Mutational analysis of an antibody Fv against a (2Fe-2S)-binding protein

The target was a (2Fe-2S)-binding protein from Sphingomonadales, possibly a single domain of it, with the sequence: MTHQSTIESFVAERRLRPICDACVGDYLGLRPEQVAAAANRMARQHALRRFEGRCSGCCTTRIVVEAPLP

The starting antibody Fv had the following heavy and light variable domains: VH: QVQLVQSGAEVKKPGASVKVSCRASGYTFTDYDIHWVRQAPGQGLEWMGWSMPEDGSTNYTQKFQGRVTLTTDTSINTAYMELSRLRPDDTAVYYCARRSFGDSGYELLDPWGQGTLVTVSS VL: QSVLTQPPSASGSPGQSVTISCTGTSNDFGSYNSVSWYQHHPGKAPKLMIYEVSKRPSGVPDRFSGSKSGNTASLTVSGLQAEDEADYYCNSFLDVSTSVFGGGTKLTVL

In silico complex, binder last:
Amino acid sequence: MTHQSTIESFVAERRLRPICDACVGDYLGLRPEQVAAAANRMARQHALRRFEGRCSGCCTTRIVVEAPLP
Amino acid sequence: QVQLVQSGAEVKKPGASVKVSCRASGYTFTDYDIHWVRQAPGQGLEWMGWSMPEDGSTNYTQKFQGRVTLTTDTSINTAYMELSRLRPDDTAVYYCARRSFGDSGYELLDPWGQGTLVTVSS
Amino acid sequence: QSVLTQPPSASGSPGQSVTISCTGTSNDFGSYNSVSWYQHHPGKAPKLMIYEVSKRPSGVPDRFSGSKSGNTASLTVSGLQAEDEADYYCNSFLDVSTSVFGGGTKLTVL
């Protein structure tokens, strides 16, 4: 029972709105490093996209995550 | 205290194999992948690849495909690097390092193991 | 395939400042801020000096600073001291799976 499924569901509901690890963590009560580690694993498994972009939460450029395209 | 402790120095003949261990402590071993980096005498740091303890996945540079095997044993929080068909130019110090993430989500390597000298000579 | 290019050597006198460059290709390095710098003394493990372009880990003196402009990252060592004599490597993760090191710079304190 990891945080992975919770993060995956949260990111999926945001569709095409990329969000950074810190903002995900703020929403879900997780530390940014916990989000980053899980999201990196999910990106390697093609369960989400992880790339440099503008965060829809804090509006700064950093590593963000987004659901894969249909 | 997050720490990586490596096995001791090895002396090998050409054609043999070597297996270097990297024991992790102070963090949840299955959460982070372990990278391997080597430095031959007079050379720079050379990234070899990584293994992920949680799912056993790996990635290697093309240079090491077919000769390197990266594994983990989660029961003893240990990562292994095995290099086969050794040549004299595989003589190097081999390091393990943990992939971590900064506040902005960008990757870094910290901490590092102390290094393992592997000498390949006739 | 991205290559990180560093000068092979740099030097300065005690108390001076030295800047070491790390230049990559525009497609991979210029748009990605996964830049770390490692200090390597012979016989020791590499030590993280700078991460995320310009951040210092705890215990690293503020005379070490980092920056990046376009495809070039820079490590600046001010107030040079004898113990700063070491090899310095830039490192980047170009994506979720791939890392690369620069060729390294031998810093000599005169």

Residues are numbered sequentially along each chain, not by an antibody convention. The site had two parts. A helical face of the target presented Ala36, Ala37, Asn40, Arg41, Arg44 and Gln45, mainly to the heavy-chain loops. Neighbouring strands presented Arg50, Glu52, Arg62 and Ile63 to CDR-H3 and the light chain. All structures were generated by a model, and all effects on binding were predicted from them rather than measured. Each design was compared with the best so far, called the working design, which was initially the starting Fv.

The first design changed heavy Asp33 to Trp, and its predicted binding was, in brief, far worse. The aspartate, in CDR-H1, had formed a salt bridge with target Arg44, whereas the variant could not be placed on the target with confidence. A bulky, neutral indole probably could not replace a compact carboxylate against that arginine.

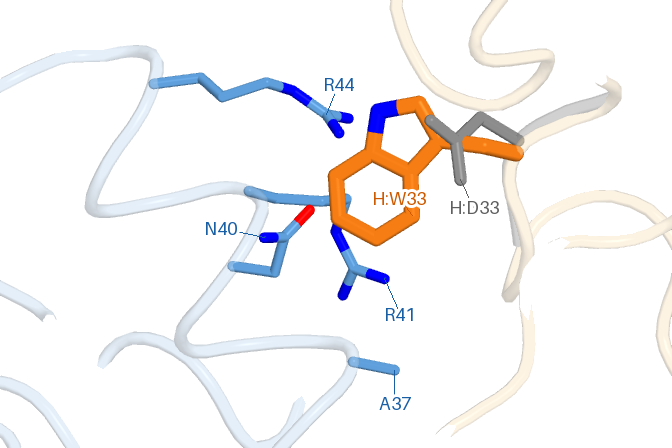
Heavy Asp33 to Trp, laid onto the earlier pose near target Asn40, Arg41 and Arg44, with the old side chain gray, the new one orange and target residues blue. In every panel, a dashed line is a polar contact in that particular model; only those that persist from model to model count as bonds in the text.

For heavy Tyr106 to Glu, the model suggested lower affinity than before. This CDR-H3 tyrosine had hydrogen-bonded to target Glu52 and packed against Glu52, Arg62 and Ile63. Glutamate kept only the Ile63 contact, although light Val96 gained a backbone hydrogen bond to target Arg44. Losing the ring and bringing a negative charge near target Glu52 may both have been costly.

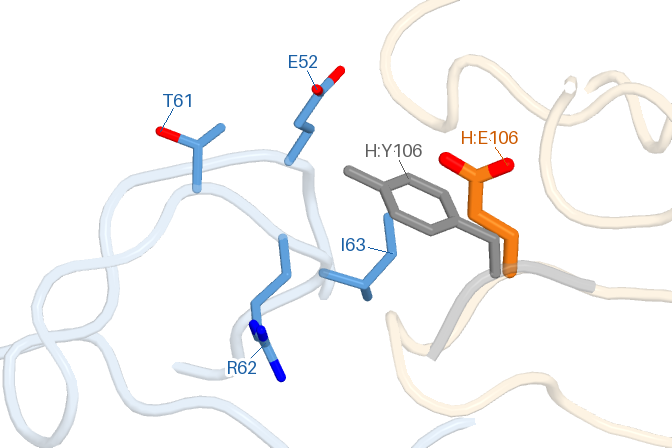
Heavy Tyr106 to Glu, with target Glu52, Arg62 and Ile63.

Light Tyr32 to Trp was classed as neutral for predicted affinity. The CDR-L1 tyrosine had rested against target Glu52 and Ile63, while tryptophan made no consistent contact. The original packing therefore seemed to contribute little, and the working design was kept.

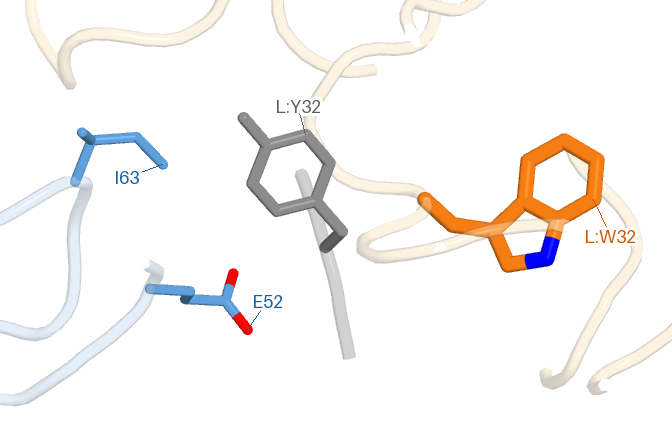
Light Tyr32 to Trp, with target Glu52 and Ile63.

Combining heavy Asp33 to Gln with heavy Trp50 to Gln made predicted binding much weaker. Both original residues had engaged target Arg44, the aspartate by charge and the CDR-H2 tryptophan by packing, and no reliable complex emerged without them. The design could not apportion the loss between the mutations.

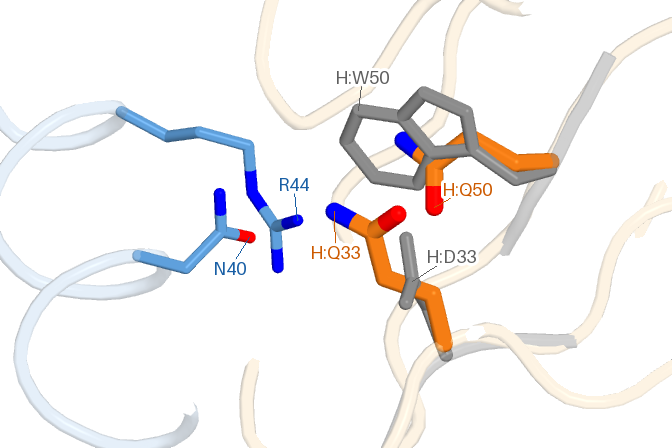
Heavy Asp33 to Gln and heavy Trp50 to Gln, laid onto the earlier pose beside target Asn40 and Arg44.

Heavy Tyr106 to Trp, when placed in the working design, shifted modelled binding sharply for the worse. Tryptophan still packed against target Glu52 and Ile63, but lost the hydrogen bond to Glu52 and the contact with Arg62. Elsewhere, heavy Glu54 stopped packing on target Arg41 and light Tyr32 left target Ile63, while heavy Tyr32 reached target Glu33. Since glutamate had also fared poorly, the position appeared to need tyrosine's particular combination of ring size and hydroxyl.

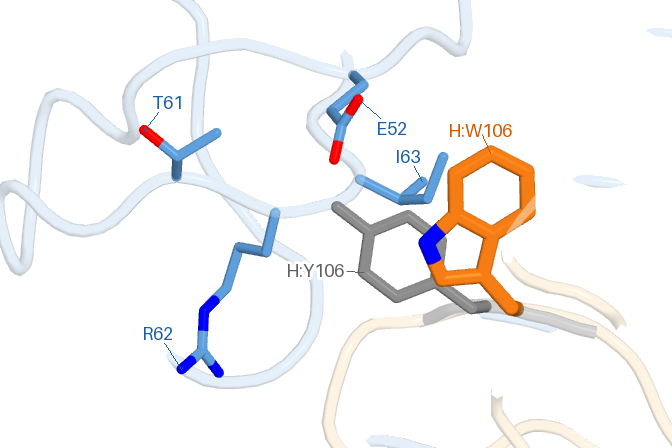
Heavy Tyr106 to Trp, with target Glu52, Arg62 and Ile63.

The variant carrying heavy Asp33 to Gln alone was expected to lose much of its affinity. Its placement on the target was again uncertain, even with heavy Trp50 present. Glutamine is polar but longer and uncharged, so this result and the tryptophan substitution both pointed to a need for the short salt bridge to target Arg44.

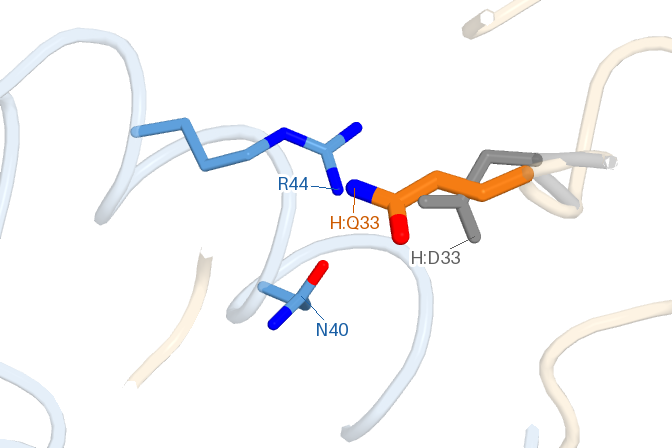
Heavy Asp33 to Gln, laid onto the earlier pose beside target Asn40 and Arg44.

In a word, the predicted effect of light Ser31 to Thr was neutral. Either side chain at this CDR-L1 position only grazed target Glu52, so the extra methyl group had little to act on. A new contact between heavy Tyr32 and target Glu33 brought no evident benefit, and the mutation was not kept.

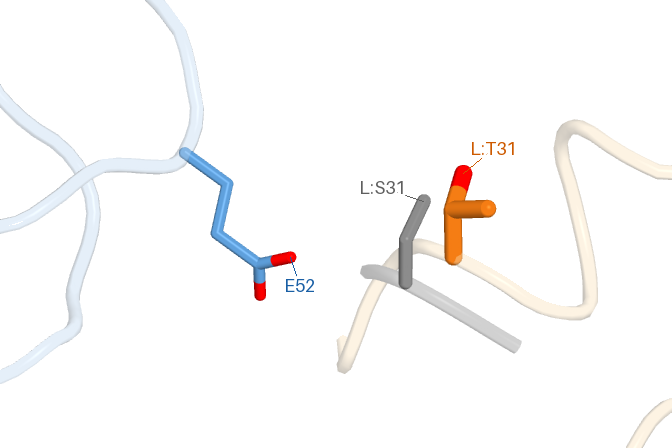
Light Ser31 to Thr, with target Glu52.

The model suggested that light Tyr32 to Ile left affinity about where it was. Isoleucine gave up the contact with target Ile63 but packed on target Glu52 and formed a backbone hydrogen bond with it, and light Ser31 also settled against Glu52. With both tryptophan and isoleucine tolerated, this position seemed permissive. Tyrosine was retained.

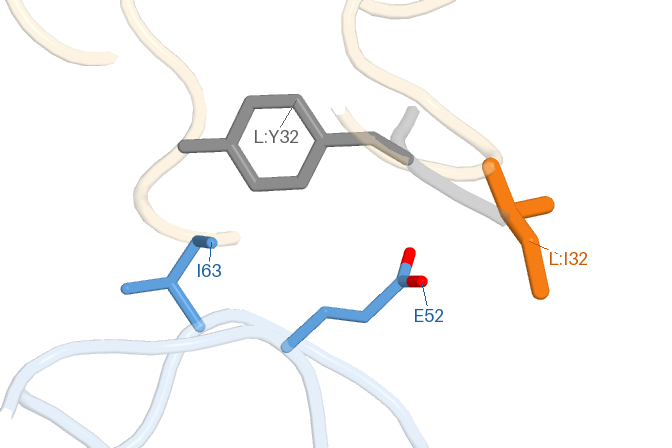
Light Tyr32 to Ile, with target Glu52 and Ile63.

Heavy Gly105 to Asp fell into the strongly affinity-reducing class of predictions. The CDR-H3 glycine had made a backbone hydrogen bond to target Arg50. Aspartate lost that bond and pressed against target Ile63 and Asp21, bringing two negative charges together. New links formed to target Arg31, Arg44 and Arg62, but heavy Met52 and Glu54 lost their packing on target Arg41, as did heavy Phe101 on target Ala37. Repulsion and crowding had probably displaced the interface.

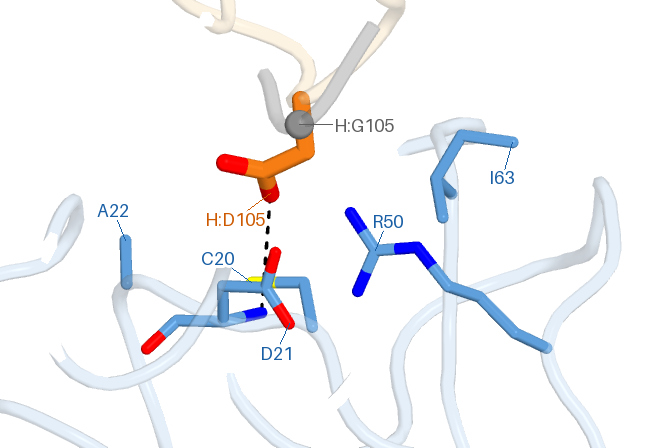
Heavy Gly105 to Asp, with target Asp21, Arg50 and Ile63.

Heavy Asp31 to Glu made no appreciable difference to computed binding. The CDR-H1 aspartate had been linked to target Arg41 by a backbone hydrogen bond, whereas glutamate merely brushed target His3, Gln34 and Ala37. That bond was apparently dispensable, and the working design stood.

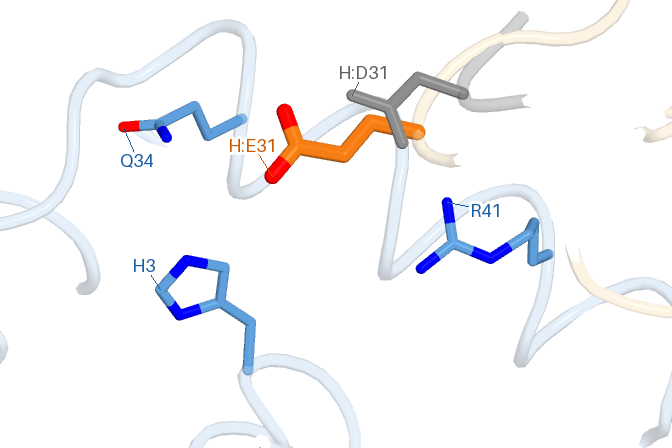
Heavy Asp31 to Glu, with target His3, Gln34 and Arg41.

Introducing heavy Tyr32 to Arg together with heavy Glu54 to Leu shifted predicted binding very unfavorably. The CDR-H1 tyrosine had packed on target Ala37, and the CDR-H2 glutamate had both packed and formed a salt bridge with target Arg41. The model found no dependable arrangement for the variant. Adding a positive charge and removing a negative one beside an arginine-bearing helix was a plausible cause, though neither mutation was isolated.

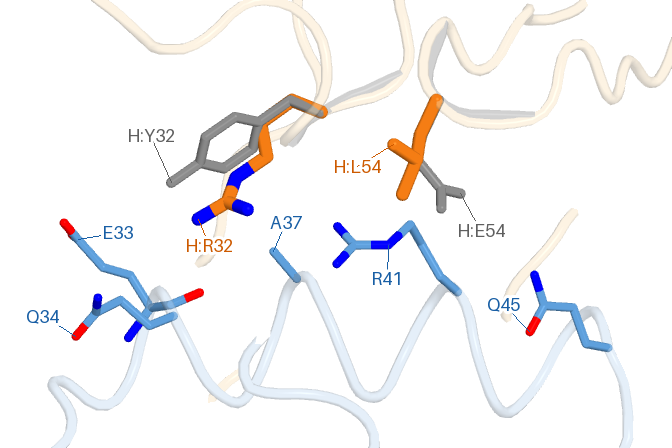
Heavy Tyr32 to Arg and heavy Glu54 to Leu, laid onto the earlier pose near target Glu33, Ala37, Arg41 and Gln45.

The heavy Met52 to Asp variant was expected to gain affinity. Methionine, in CDR-H2, had simply lain against target Arg41. Aspartate formed salt bridges with both Arg41 and Arg44, and heavy Thr30 gained a backbone hydrogen bond to Arg41. The two arginines sit about one helical turn apart, which presumably allowed one carboxylate to serve both. This variant became the working design.

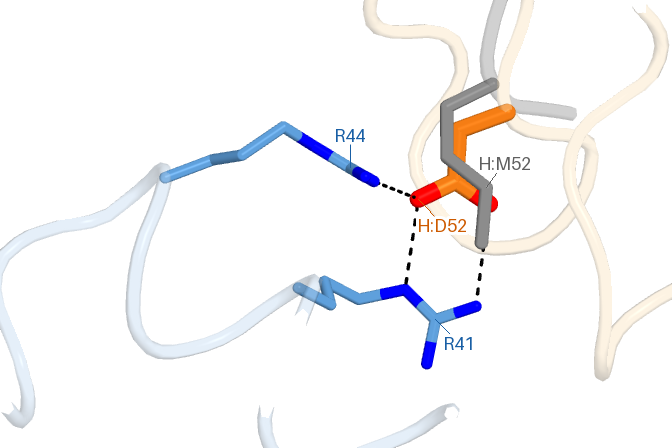
Heavy Met52 to Asp, with target Arg41 and Arg44.

Heavy Asp52 to Ala was, in short, worse by prediction. Alanine lost both salt bridges and scarcely reached target Arg44. The bond from heavy Thr30 to target Arg41 disappeared, along with packing between light Val96 and target Ala43. This suggested that aspartate had helped through its carboxylate, rather than merely by being smaller than methionine, and it was retained.

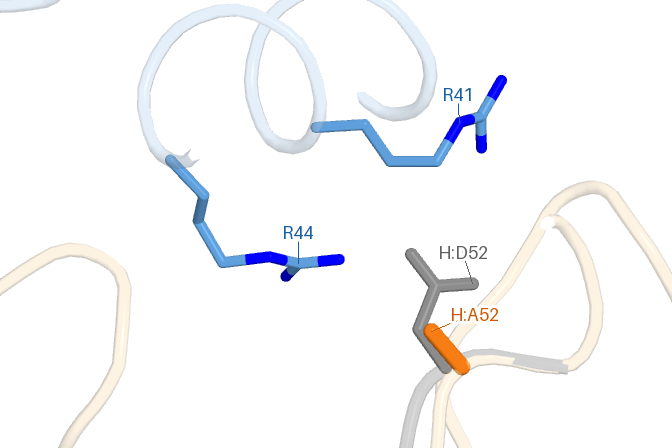
Heavy Asp52 to Ala, with target Arg41 and Arg44.

With heavy Asp52 to Asn and heavy Gly105 to Ala combined, the model again indicated lower affinity. Asparagine, similar in shape to aspartate but neutral, made only glancing contact with the two target arginines. Alanine packed on target Ile63 in place of glycine's backbone bond to target Arg50. Heavy Thr30 lost its bond to target Arg41 and heavy Phe101 left target Ala37, while light Val96 gained a backbone bond to target Arg44. Either mutation could have been responsible.

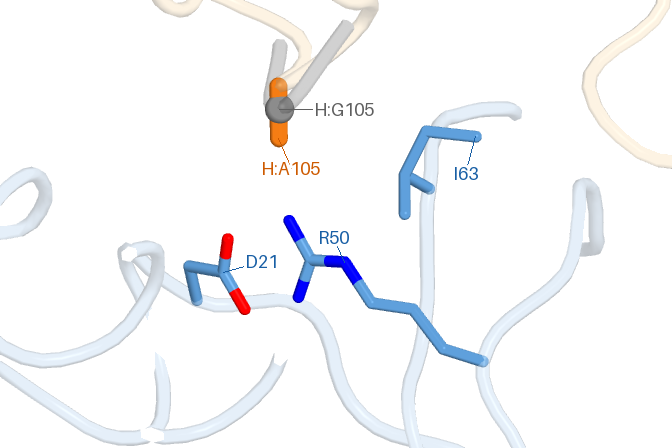
Heavy Gly105 to Ala, with target Asp21, Arg50 and Ile63.

The pairing of heavy Tyr32 to Phe with heavy Glu107 to Gln was classed as enhancing predicted affinity. In the working design the tyrosine only skimmed target Glu33, whereas phenylalanine packed on target Ala37, a small nonpolar surface that may suit a ring without a hydroxyl. Heavy position 107, in CDR-H3, had marginal contact with target Asn40 both before and after. Asn40 lost its hydrogen bond to heavy Arg99 and gained one to the backbone of light Val96. Neither mutation could be credited alone, and both were carried into the new working design.

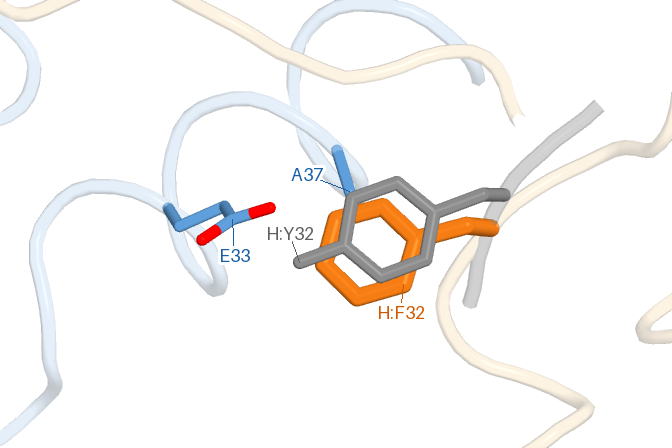
Heavy Tyr32 to Phe, with target Glu33 and Ala37.

Heavy Asp52 to Glu with heavy Ser104 to Gly left computed binding essentially no different. Glutamate preserved the salt bridges to target Arg41 and Arg44 and added packing on Arg41, consistent with charge mattering more than length here. Glycine, in CDR-H3, kept serine's backbone-to-backbone hydrogen bond with target Ile63, which needs no side chain. Neither mutation was adopted.

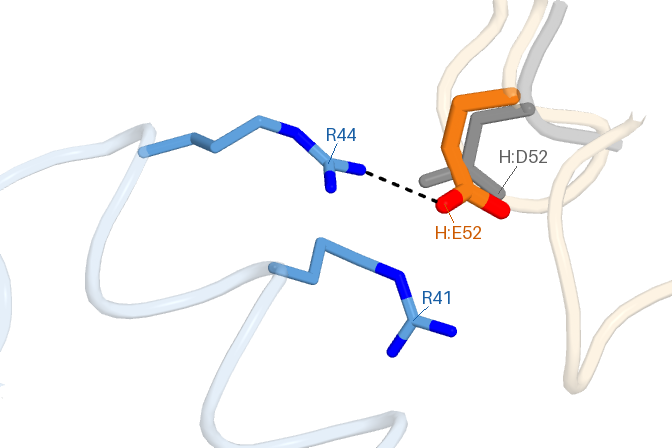
Heavy Asp52 to Glu, with target Arg41 and Arg44.

Placed in the working design, heavy Glu54 to Leu and heavy Arg99 to Leu left modelled binding roughly where it was. By then heavy Glu54 only packed on target Arg41, and leucine did the same. Replacing the CDR-H3 arginine removed a positive charge near target Arg44 and left slight contact with target Asn40. Light Tyr32 and Val96 gained packing on target Ile63 and Asn40 respectively, while heavy Asp31 lost its bond to target Arg41. The contacts did not explain why relieving the repulsion brought no gain, and the pair was set aside.

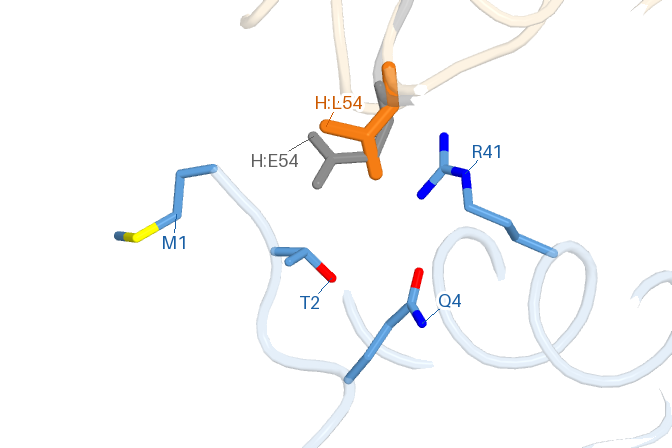
Heavy Glu54 to Leu, with target Met1, Thr2, Gln4 and Arg41.

The variant with heavy Asp31 to Phe and light Ser31 to Met was expected to keep about the affinity of the working design. Phenylalanine preserved the backbone bond to target Arg41 and added packing on target Gln34. Methionine, like serine, only grazed target Glu52, now also brushing Arg50 and Phe51. Both positions again appeared peripheral, and neither mutation was kept.

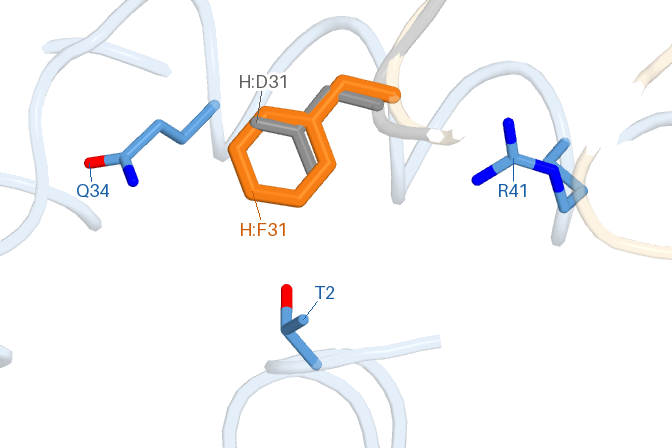
Heavy Asp31 to Phe, with target Thr2, Gln34 and Arg41.

The best design overall therefore carried heavy Met52 to Asp, heavy Tyr32 to Phe and heavy Glu107 to Gln. Its interface was modelled with confidence, and its predicted binding was far better than that of the starting Fv. Its sequence was: VH: QVQLVQSGAEVKKPGASVKVSCRASGYTFTDFDIHWVRQAPGQGLEWMGWSDPEDGSTNYTQKFQGRVTLTTDTSINTAYMELSRLRPDDTAVYYCARRSFGDSGYQLLDPWGQGTLVTVSS VL: QSVLTQPPSASGSPGQSVTISCTGTSNDFGSYNSVSWYQHHPGKAPKLMIYEVSKRPSGVPDRFSGSKSGNTASLTVSGLQAEDEADYYCNSFLDVSTSVFGGGTKLTVL

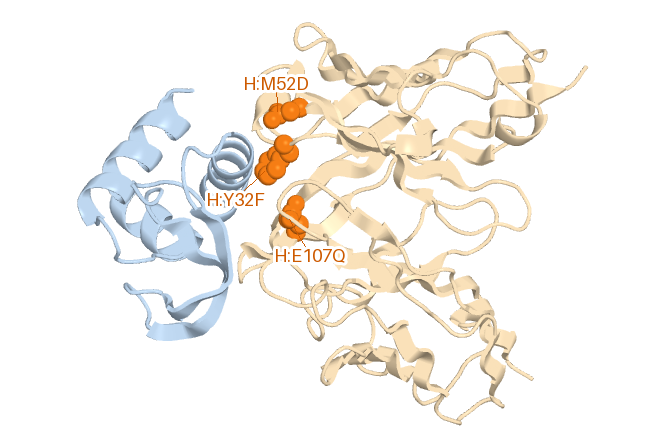
The final complex, with the target pale blue, the Fv pale orange and the side chains that differ from the start shown as orange spheres.

Taken together, the predictions favored a binder that met target Arg41 and Arg44 with carboxylates: aspartate at heavy 33, and aspartate or glutamate at heavy 52. Around these, the best design placed heavy Trp50 against Arg44, heavy Phe101 against target Ala36, Ala37 and Asn40, and heavy Phe32 against Ala37, although their individual contributions were not established. On the strands, the predictions favored tyrosine at heavy 106 to pack and hydrogen-bond with target Glu52, glycine at heavy 105, and a backbone pairing between heavy 104 and target Ile63. Heavy 31 and light 31 and 32 tolerated varied side chains without predicted gain. The changes to avoid were neutral residues at heavy 33 or 52, a larger ring at heavy 106, acidic side chains near target Asp21 or Glu52, and probably added positive charge facing the helix.